# Fitting a nanobody to a strand edge and its neighboring helices

An exposed β-strand poses two chemical problems: its backbone needs well-aligned hydrogen-bond partners, and its side chains need neighbors of suitable shape. This site on the Pseudomonas protein EthD sets such a strand beside helices that mix greasy, polar and acidic residues. Every structure and binding effect here comes from a model's prediction, with nothing measured.

The target sequence: MKQVVVVYGTPADTQAFERHYREVHVPLVKQMPNLAKFEASITSTATAQKDWHAIAVLSFRNQEEMDASLSSHAGVAAVEDVSNFASGGCQIYTCEFESF

The starting nanobody: DVQLVESGGGLVQPGGSLRLSCAASGFTFSDYTMGWFRQAPGKEREFIGAISKNGLITFYAVSVKGRFTISRDNSKNTLYLQMNSLRPEDTAVYYCAADKSPFLHFFNVDYWGQGTLVTVSS

The two are predicted to dock like this:
Amino acid sequence: MKQVVVVYGTPADTQAFERHYREVHVPLVKQMPNLAKFEASITSTATAQKDWHAIAVLSFRNQEEMDASLSSHAGVAAVEDVSNFASGGCQIYTCEFESF
Amino acid sequence: DVQLVESGGGLVQPGGSLRLSCAASGFTFSDYTMGWFRQAPGKEREFIGAISKNGLITFYAVSVKGRFTISRDNSKNTLYLQMNSLRPEDTAVYYCAADKSPFLHFFNVDYWGQGTLVTVSS
Repeated sequence: MKQVVVVYGTPADTQAFERHYREVHVPLVKQMPNLAKFEASITSTATAQKDWHAIAVLSFRNQEEMDASLSSHAGVAAVEDVSNFASGGCQIYTCEFESF
Repeated sequence: DVQLVESGGGLVQPGGSLRLSCAASGFTFSDYTMGWFRQAPGKEREFIGAISKNGLITFYAVSVKGRFTISRDNSKNTLYLQMNSLRPEDTAVYYCAADKSPFLHFFNVDYWGQGTLVTVSS
């Protein structure tokens, strides 16, 4: 399985981030083709971490299905929506998780 | 009349740092996703990372995670690559790239720079 990992920086308004993510962003991501699994931690924590606010993991069966999904109209729309809620920005990585 | 001109390449020892710049002209810089690629001798061109039009979204290849930082200054039409903890395997010609798509590393790139050589050697 291939993963897209999205690490969000701390936004200016965490409640607005969570509301937009749940109400607008999640439906957009769910339109992406080939999406095998979609999980996220978007609720603010009380940790002392200052480098990130939220993390999302999108799983695909293989590289080809991931590439087709990201390049699709739905994939482009999902990435373009990030500017509407993520004032702290984000970093996107691709990787492959191991299960133990 | 579109130009992407890289600078800042050179010889550096392992563990060292370099900062590359890419000066852009002939197009509306803030409308483009910008990125860096590299090509080592005898190898295929490799994606390094990209940055969205407004700088909010960055992508990085796993091979450079935590060592390289991409940034842009839309007021100066300039893309940057800060390279830290350099290794001999980072030796390559580094290319600036521009594309309208947010995922430039998956498609044909609209514009390429001429490249700047980075050599990491003891």

Numbering runs sequentially along each chain, without an antibody scheme. The nanobody's CDR2 loop and adjoining framework pair with the backbone of target Cys90 and Ile92, while CDR3 rests against the helices. Each design applies one or two swaps to the template, the best nanobody so far.

## 1. What does p.Lys53Arg do in CDR2?

Binder Lys53 has no steady contact with the target. With arginine, the design ranks lower and cannot be placed confidently. Both residues are positive, and the contacts do not explain the drop.

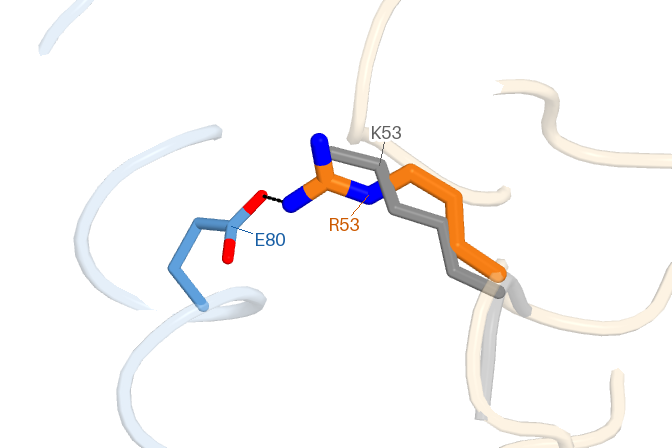
The p.Lys53Arg swap near target Glu80, with the old side chain gray, the new one orange and the target blue. These views use one predicted model apiece and draw its polar contacts as dashes; the text follows the consensus of the predictions, so the two can differ.

## 2. How does p.Ile57Trp fare beside the strand?

Binder Ile57 nestles against target Val82, Cys90 and Ile92. Computed binding goes down sharply with tryptophan, and no reliable arrangement emerges. The double ring is probably too bulky for this hydrophobic patch.

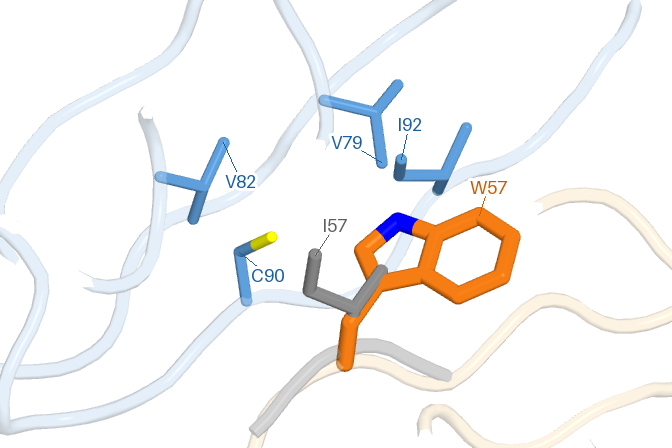
The p.Ile57Trp variant laid onto the template's pose, with target Val79, Val82, Cys90 and Ile92.

## 3. What follows from p.Leu56Arg?

Binder Leu56 lies against target Ser83 and Gly89, and its backbone hydrogen-bonds to that of target Cys90. Arginine is predicted to diminish binding greatly. The complex becomes uncertain, perhaps because a long, charged chain cannot reproduce leucine's compact fit.

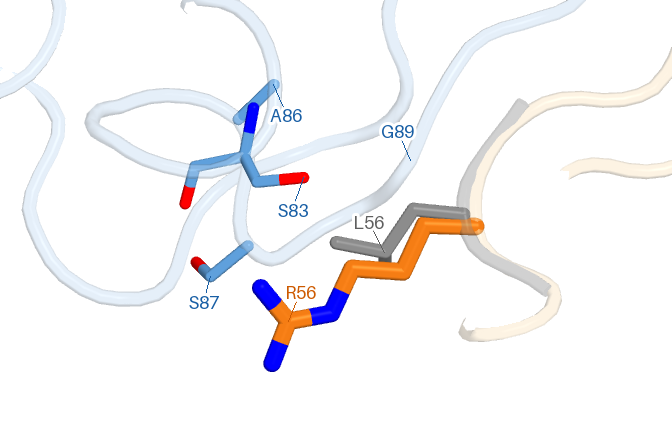
The p.Leu56Arg swap with target Ser83, Ala86, Ser87 and Gly89.

## 4. What happens when p.Phe59Val removes a ring?

Binder Phe59 leans on target Ile92. Predicted binding is weaker with valine, and the docking is unresolved. Valine is still hydrophobic, but it may be too short to cover the isoleucine.

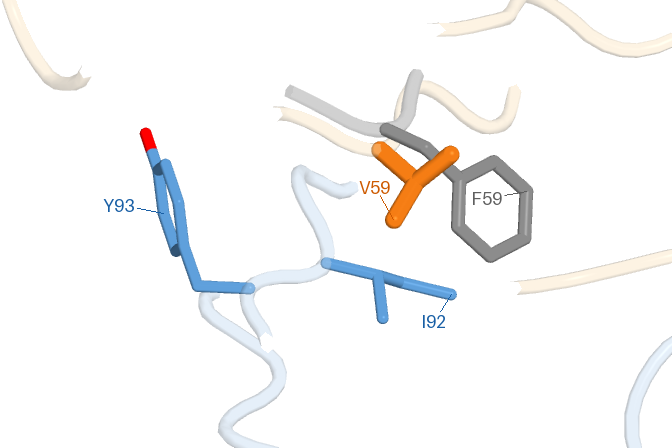
The p.Phe59Val swap beside target Ile92 and Tyr93.

## 5. And when p.Phe59Tyr adds a hydroxyl?

This swap alters the same ring over target Ile92 and is predicted to be neutral, so the template stays. Tyrosine keeps that contact, suggesting that the ring is the useful part. Elsewhere, binder Asn54 loses its hydrogen bond to target Ser83, and binder Phe103 leaves target Val76.

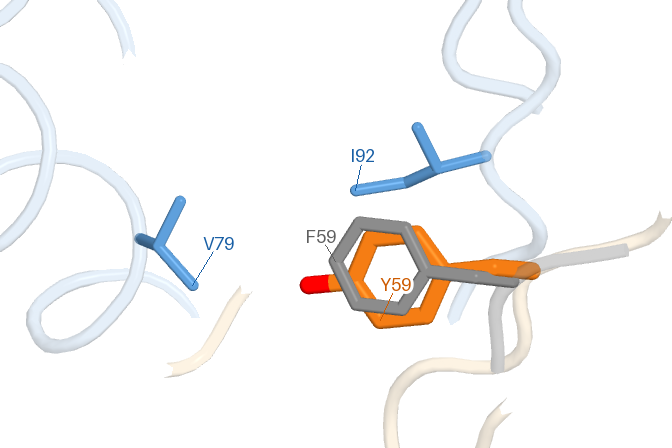
The p.Phe59Tyr swap with target Val79 and Ile92.

## 6. How does CDR3 respond to p.Phe106Trp?

Binder Phe106 touches target Asp67 and Leu70. Computed binding is about level, and the swap is not kept. Tryptophan finds no lasting contact, and binder Phe107 slips off target Ser71, so these contacts may contribute little.

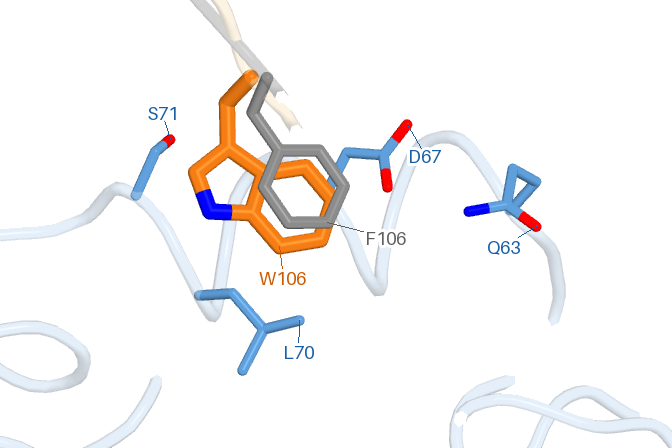
The p.Phe106Trp swap with target Gln63, Asp67, Leu70 and Ser71.

## 7. What does the charge of p.Phe107Asp do?

Binder Phe107 rests on target Ser71. Aspartate is predicted to boost binding, and this design becomes the template. The new residue has no steady partner, binder Phe103 loses target Val76, and binder Phe106 loses target Asp67 and Leu70. Those losses do not explain the gain, though a water-facing position might suit a charge better than a greasy ring.

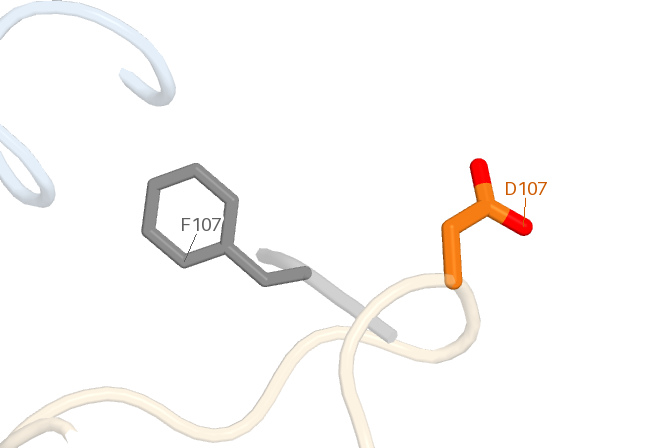
The p.Phe107Asp swap, with the old binder laid onto the new pose and no target residue close enough to draw.

## 8. How does p.Pro102Leu play out against the helix?

In the new template, binder Pro102 sits against target Val76 and Val79. The leucine design ranks lower. Leucine only grazes target Val79 and Ile92, and although binder Phe59 gains target Thr94, hydrogen bonds disappear from binder Asn54 to target Ser83 and from binder Thr58 to the backbone of target Cys90. Proline's rigid ring may hold the loop in a useful shape.

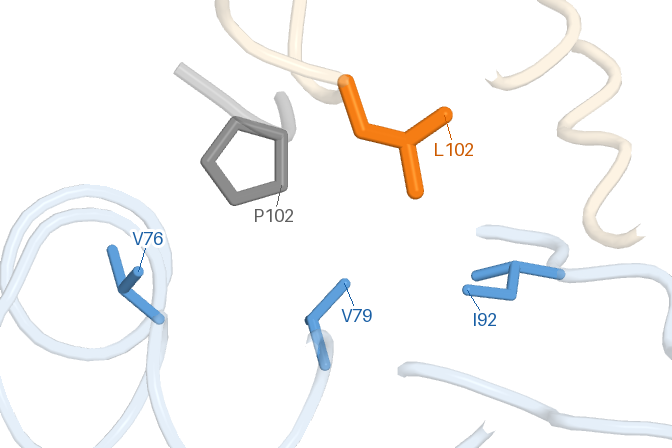
The p.Pro102Leu swap with target Val76, Val79 and Ile92.

## 9. What about p.Pro102Phe with p.His105Arg?

Binder Pro102 meets the two target valines, while binder His105 just brushes target Asp67. Together, the swaps are predicted to be deleterious, leaving no dependable pose. Losing proline could again be responsible, but the two effects cannot be separated.

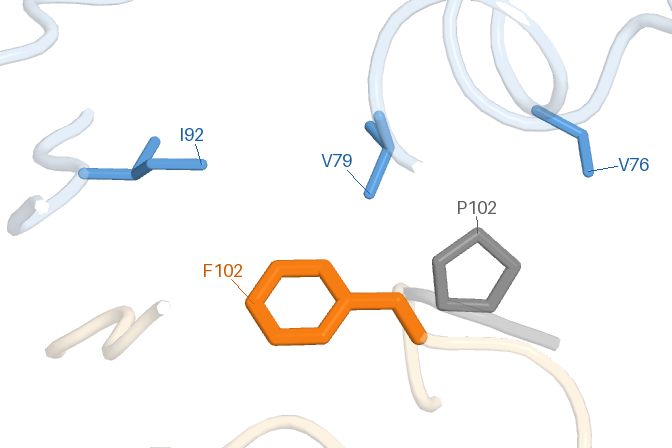
The p.Pro102Phe swap with target Val76, Val79 and Ile92.

## 10. Where does p.His105Phe lead?

Here only binder His105, in light contact with target Asp67, changes. Computed binding goes down. Phenylalanine makes no stable contact, although binder Phe106 regains target Leu70. A ring that can hydrogen-bond plausibly suits the acidic neighbor better.

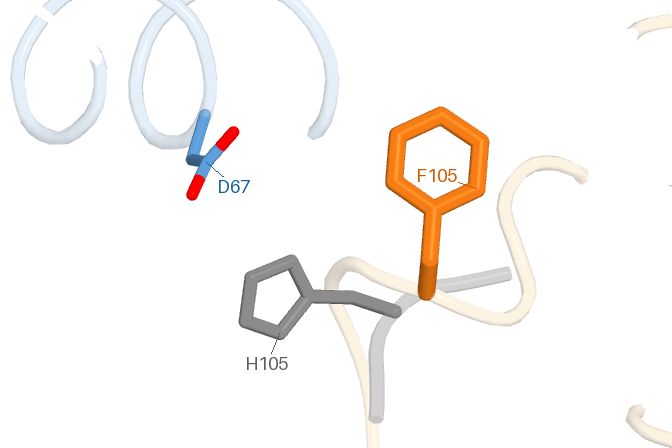
The p.His105Phe swap near target Asp67.

## 11. How do p.Leu56Thr and p.Phe59Met combine?

Binder Leu56 covers target Ser83 and Gly89, and binder Phe59 covers target Ile92. Predicted binding is far weaker, and the nanobody has no convincing placement. Packing may suffer at both ends of the paired strand, though neither swap can be blamed individually.

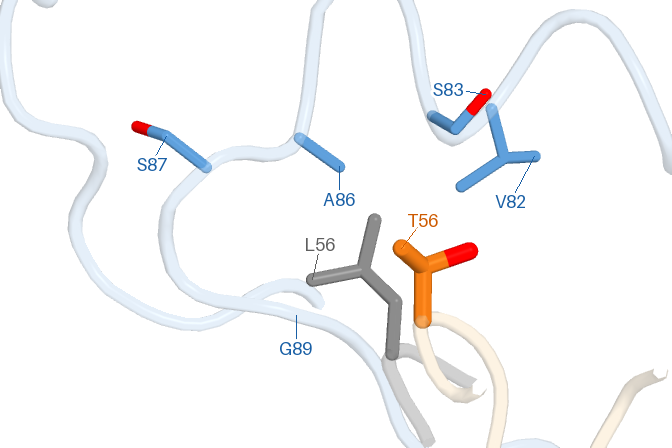
The p.Leu56Thr swap with target Val82, Ser83, Ala86, Ser87 and Gly89.

## 12. What comes of p.Leu56Ile plus p.Pro102Glu?

These swaps replace the leucine at target Ser83 and Gly89 and the proline at target Val76 and Val79. The design ranks far lower, with its geometry in doubt. Isoleucine's branching near the backbone, glutamate's charge beside the valines, or both could be at fault.

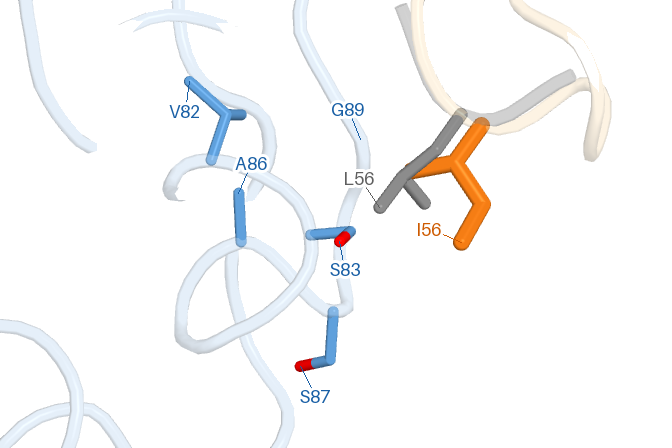
The p.Leu56Ile swap with target Val82, Ser83, Ala86, Ser87 and Gly89.

## 13. What does shortening a side chain with p.Leu104Val do?

Binder Leu104 has no regular partner on the target. Valine is predicted to diminish binding. It has no partner either, so contacts leave the result unexplained.

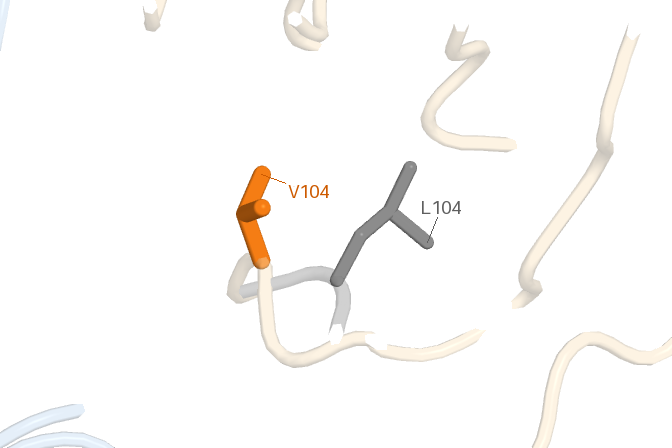
The p.Leu104Val swap, with no target residue close enough to draw.

## 14. And removing one with p.Asp99Gly?

Binder Asp99 also lacks a steady target contact. Computed binding goes up, and glycine joins the template. It makes no lasting contact itself, but binder Val62 in the framework now reaches target Cys95. The effect is probably indirect, with lost charge or added flexibility letting CDR3 settle differently.

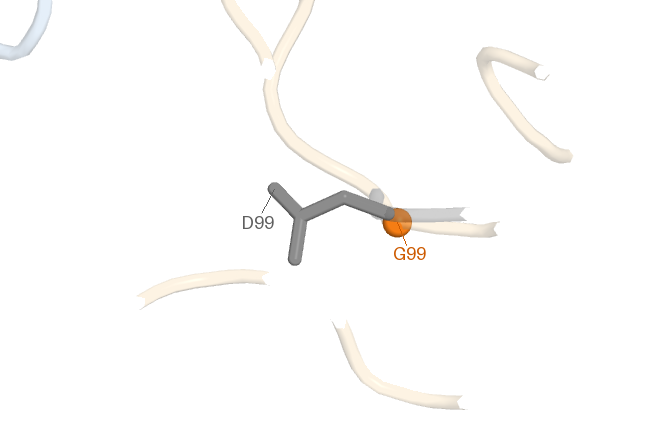
The p.Asp99Gly swap, with no target residue within drawing range.

## 15. What do p.Ser52Asn and p.Ser101Arg do together?

Neither binder serine consistently touches the target. The pair is predicted to be beneficial, and both swaps carry forward. Binder Asn52 skims target Ser83, while binder Arg101 hydrogen-bonds to the backbone of target Ser71. Arginine's reach is a tempting explanation, but neither swap is tested alone.

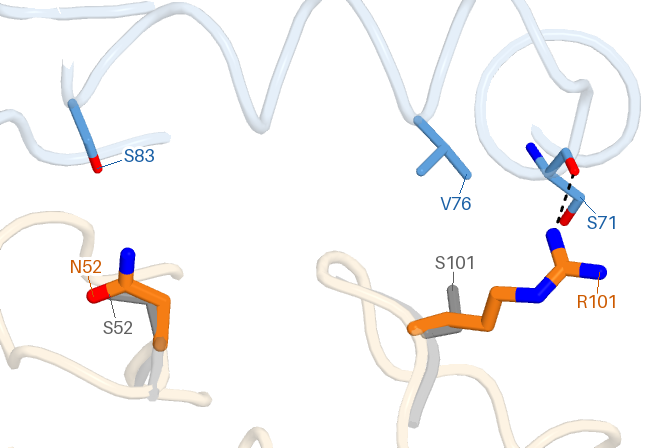
The p.Ser101Arg and p.Ser52Asn swaps with target Ser71, Val76 and Ser83.

## 16. How does p.Lys53Arg behave on this template?

Binder Lys53 still has no stable contact. The design ranks about the same, so lysine stays. Arginine forms a salt bridge with target Glu80, whose benefit may be offset by the cost of shedding water. The contrast with design 1 suggests that a swap's effect depends on the surrounding sequence.

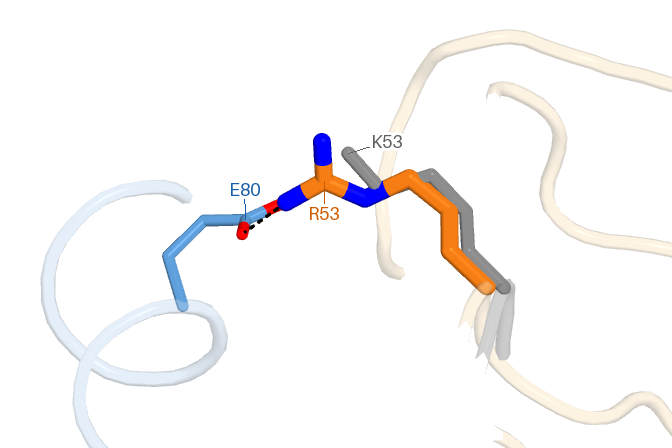
The p.Lys53Arg swap beside target Glu80.

## 17. What if p.Asp107Phe restores the original ring?

Binder Asp107 holds no steady contact with the target. Predicted binding is weaker with phenylalanine, so aspartate remains. The ring finds no lasting partner either, which fits the idea that this position prefers a water-friendly residue.

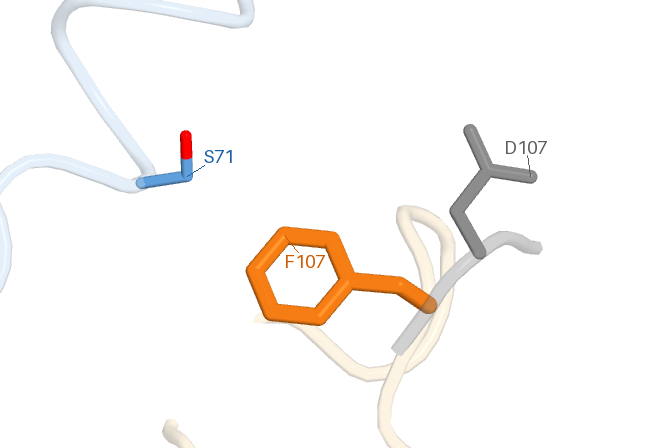
The p.Asp107Phe swap near target Ser71.

## What this target wants from a binder

The best is design 15, carrying p.Ser52Asn, p.Asp99Gly, p.Ser101Arg and p.Phe107Asp. It ranks far higher than the start, and its interface is predicted with moderate confidence.

Its sequence: DVQLVESGGGLVQPGGSLRLSCAASGFTFSDYTMGWFRQAPGKEREFIGAINKNGLITFYAVSVKGRFTISRDNSKNTLYLQMNSLRPEDTAVYYCAAGKRPFLHFDNVDYWGQGTLVTVSS

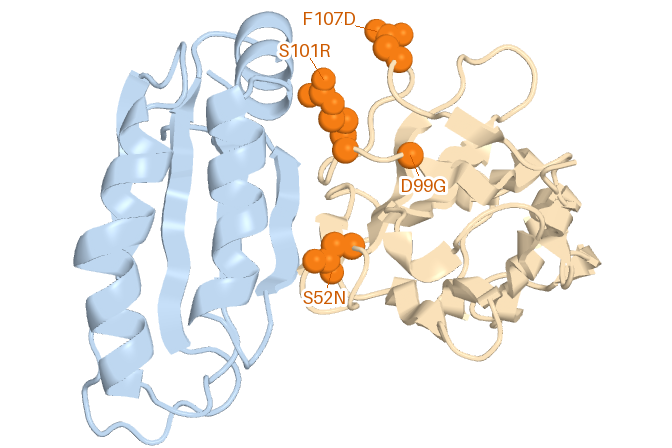
The final complex, with the target pale blue, the binder pale orange and side chains that differ from the start as orange spheres.

The predictions favor a binder that pairs with the target strand, using the backbones of Leu56, Thr58 and Tyr60 to meet target Cys90 and Ile92. The preferred binder side chains are leucine at 56, a compact hydrophobic isoleucine at 57, and phenylalanine or tyrosine at 59. Binder Asn54 adds a hydrogen bond to target Ser83, while framework Tyr60, Val62 and Lys65 extend the packing across target Gln91, Tyr93 and Cys95.

At the helices, the favored binder sets Pro102 against target Val76 and Val79, and Phe103 against target Leu70. Its polar Arg101 and His105 hydrogen-bond to the target's Ser71 backbone and Asp67, respectively, although Arg101 is supported only together with binder Asn52. Glycine at binder position 99 and aspartate at 107 are favored without any steady contact.

The predictions argue against tryptophan's bulk at binder position 57, arginine at 56, shortening 59 or 104 to valine, replacing Pro102, and phenylalanine at 105 or 107. They favor preserving the fit along the strand while adjusting CDR3, where an extra contact is no guarantee of stronger computed binding.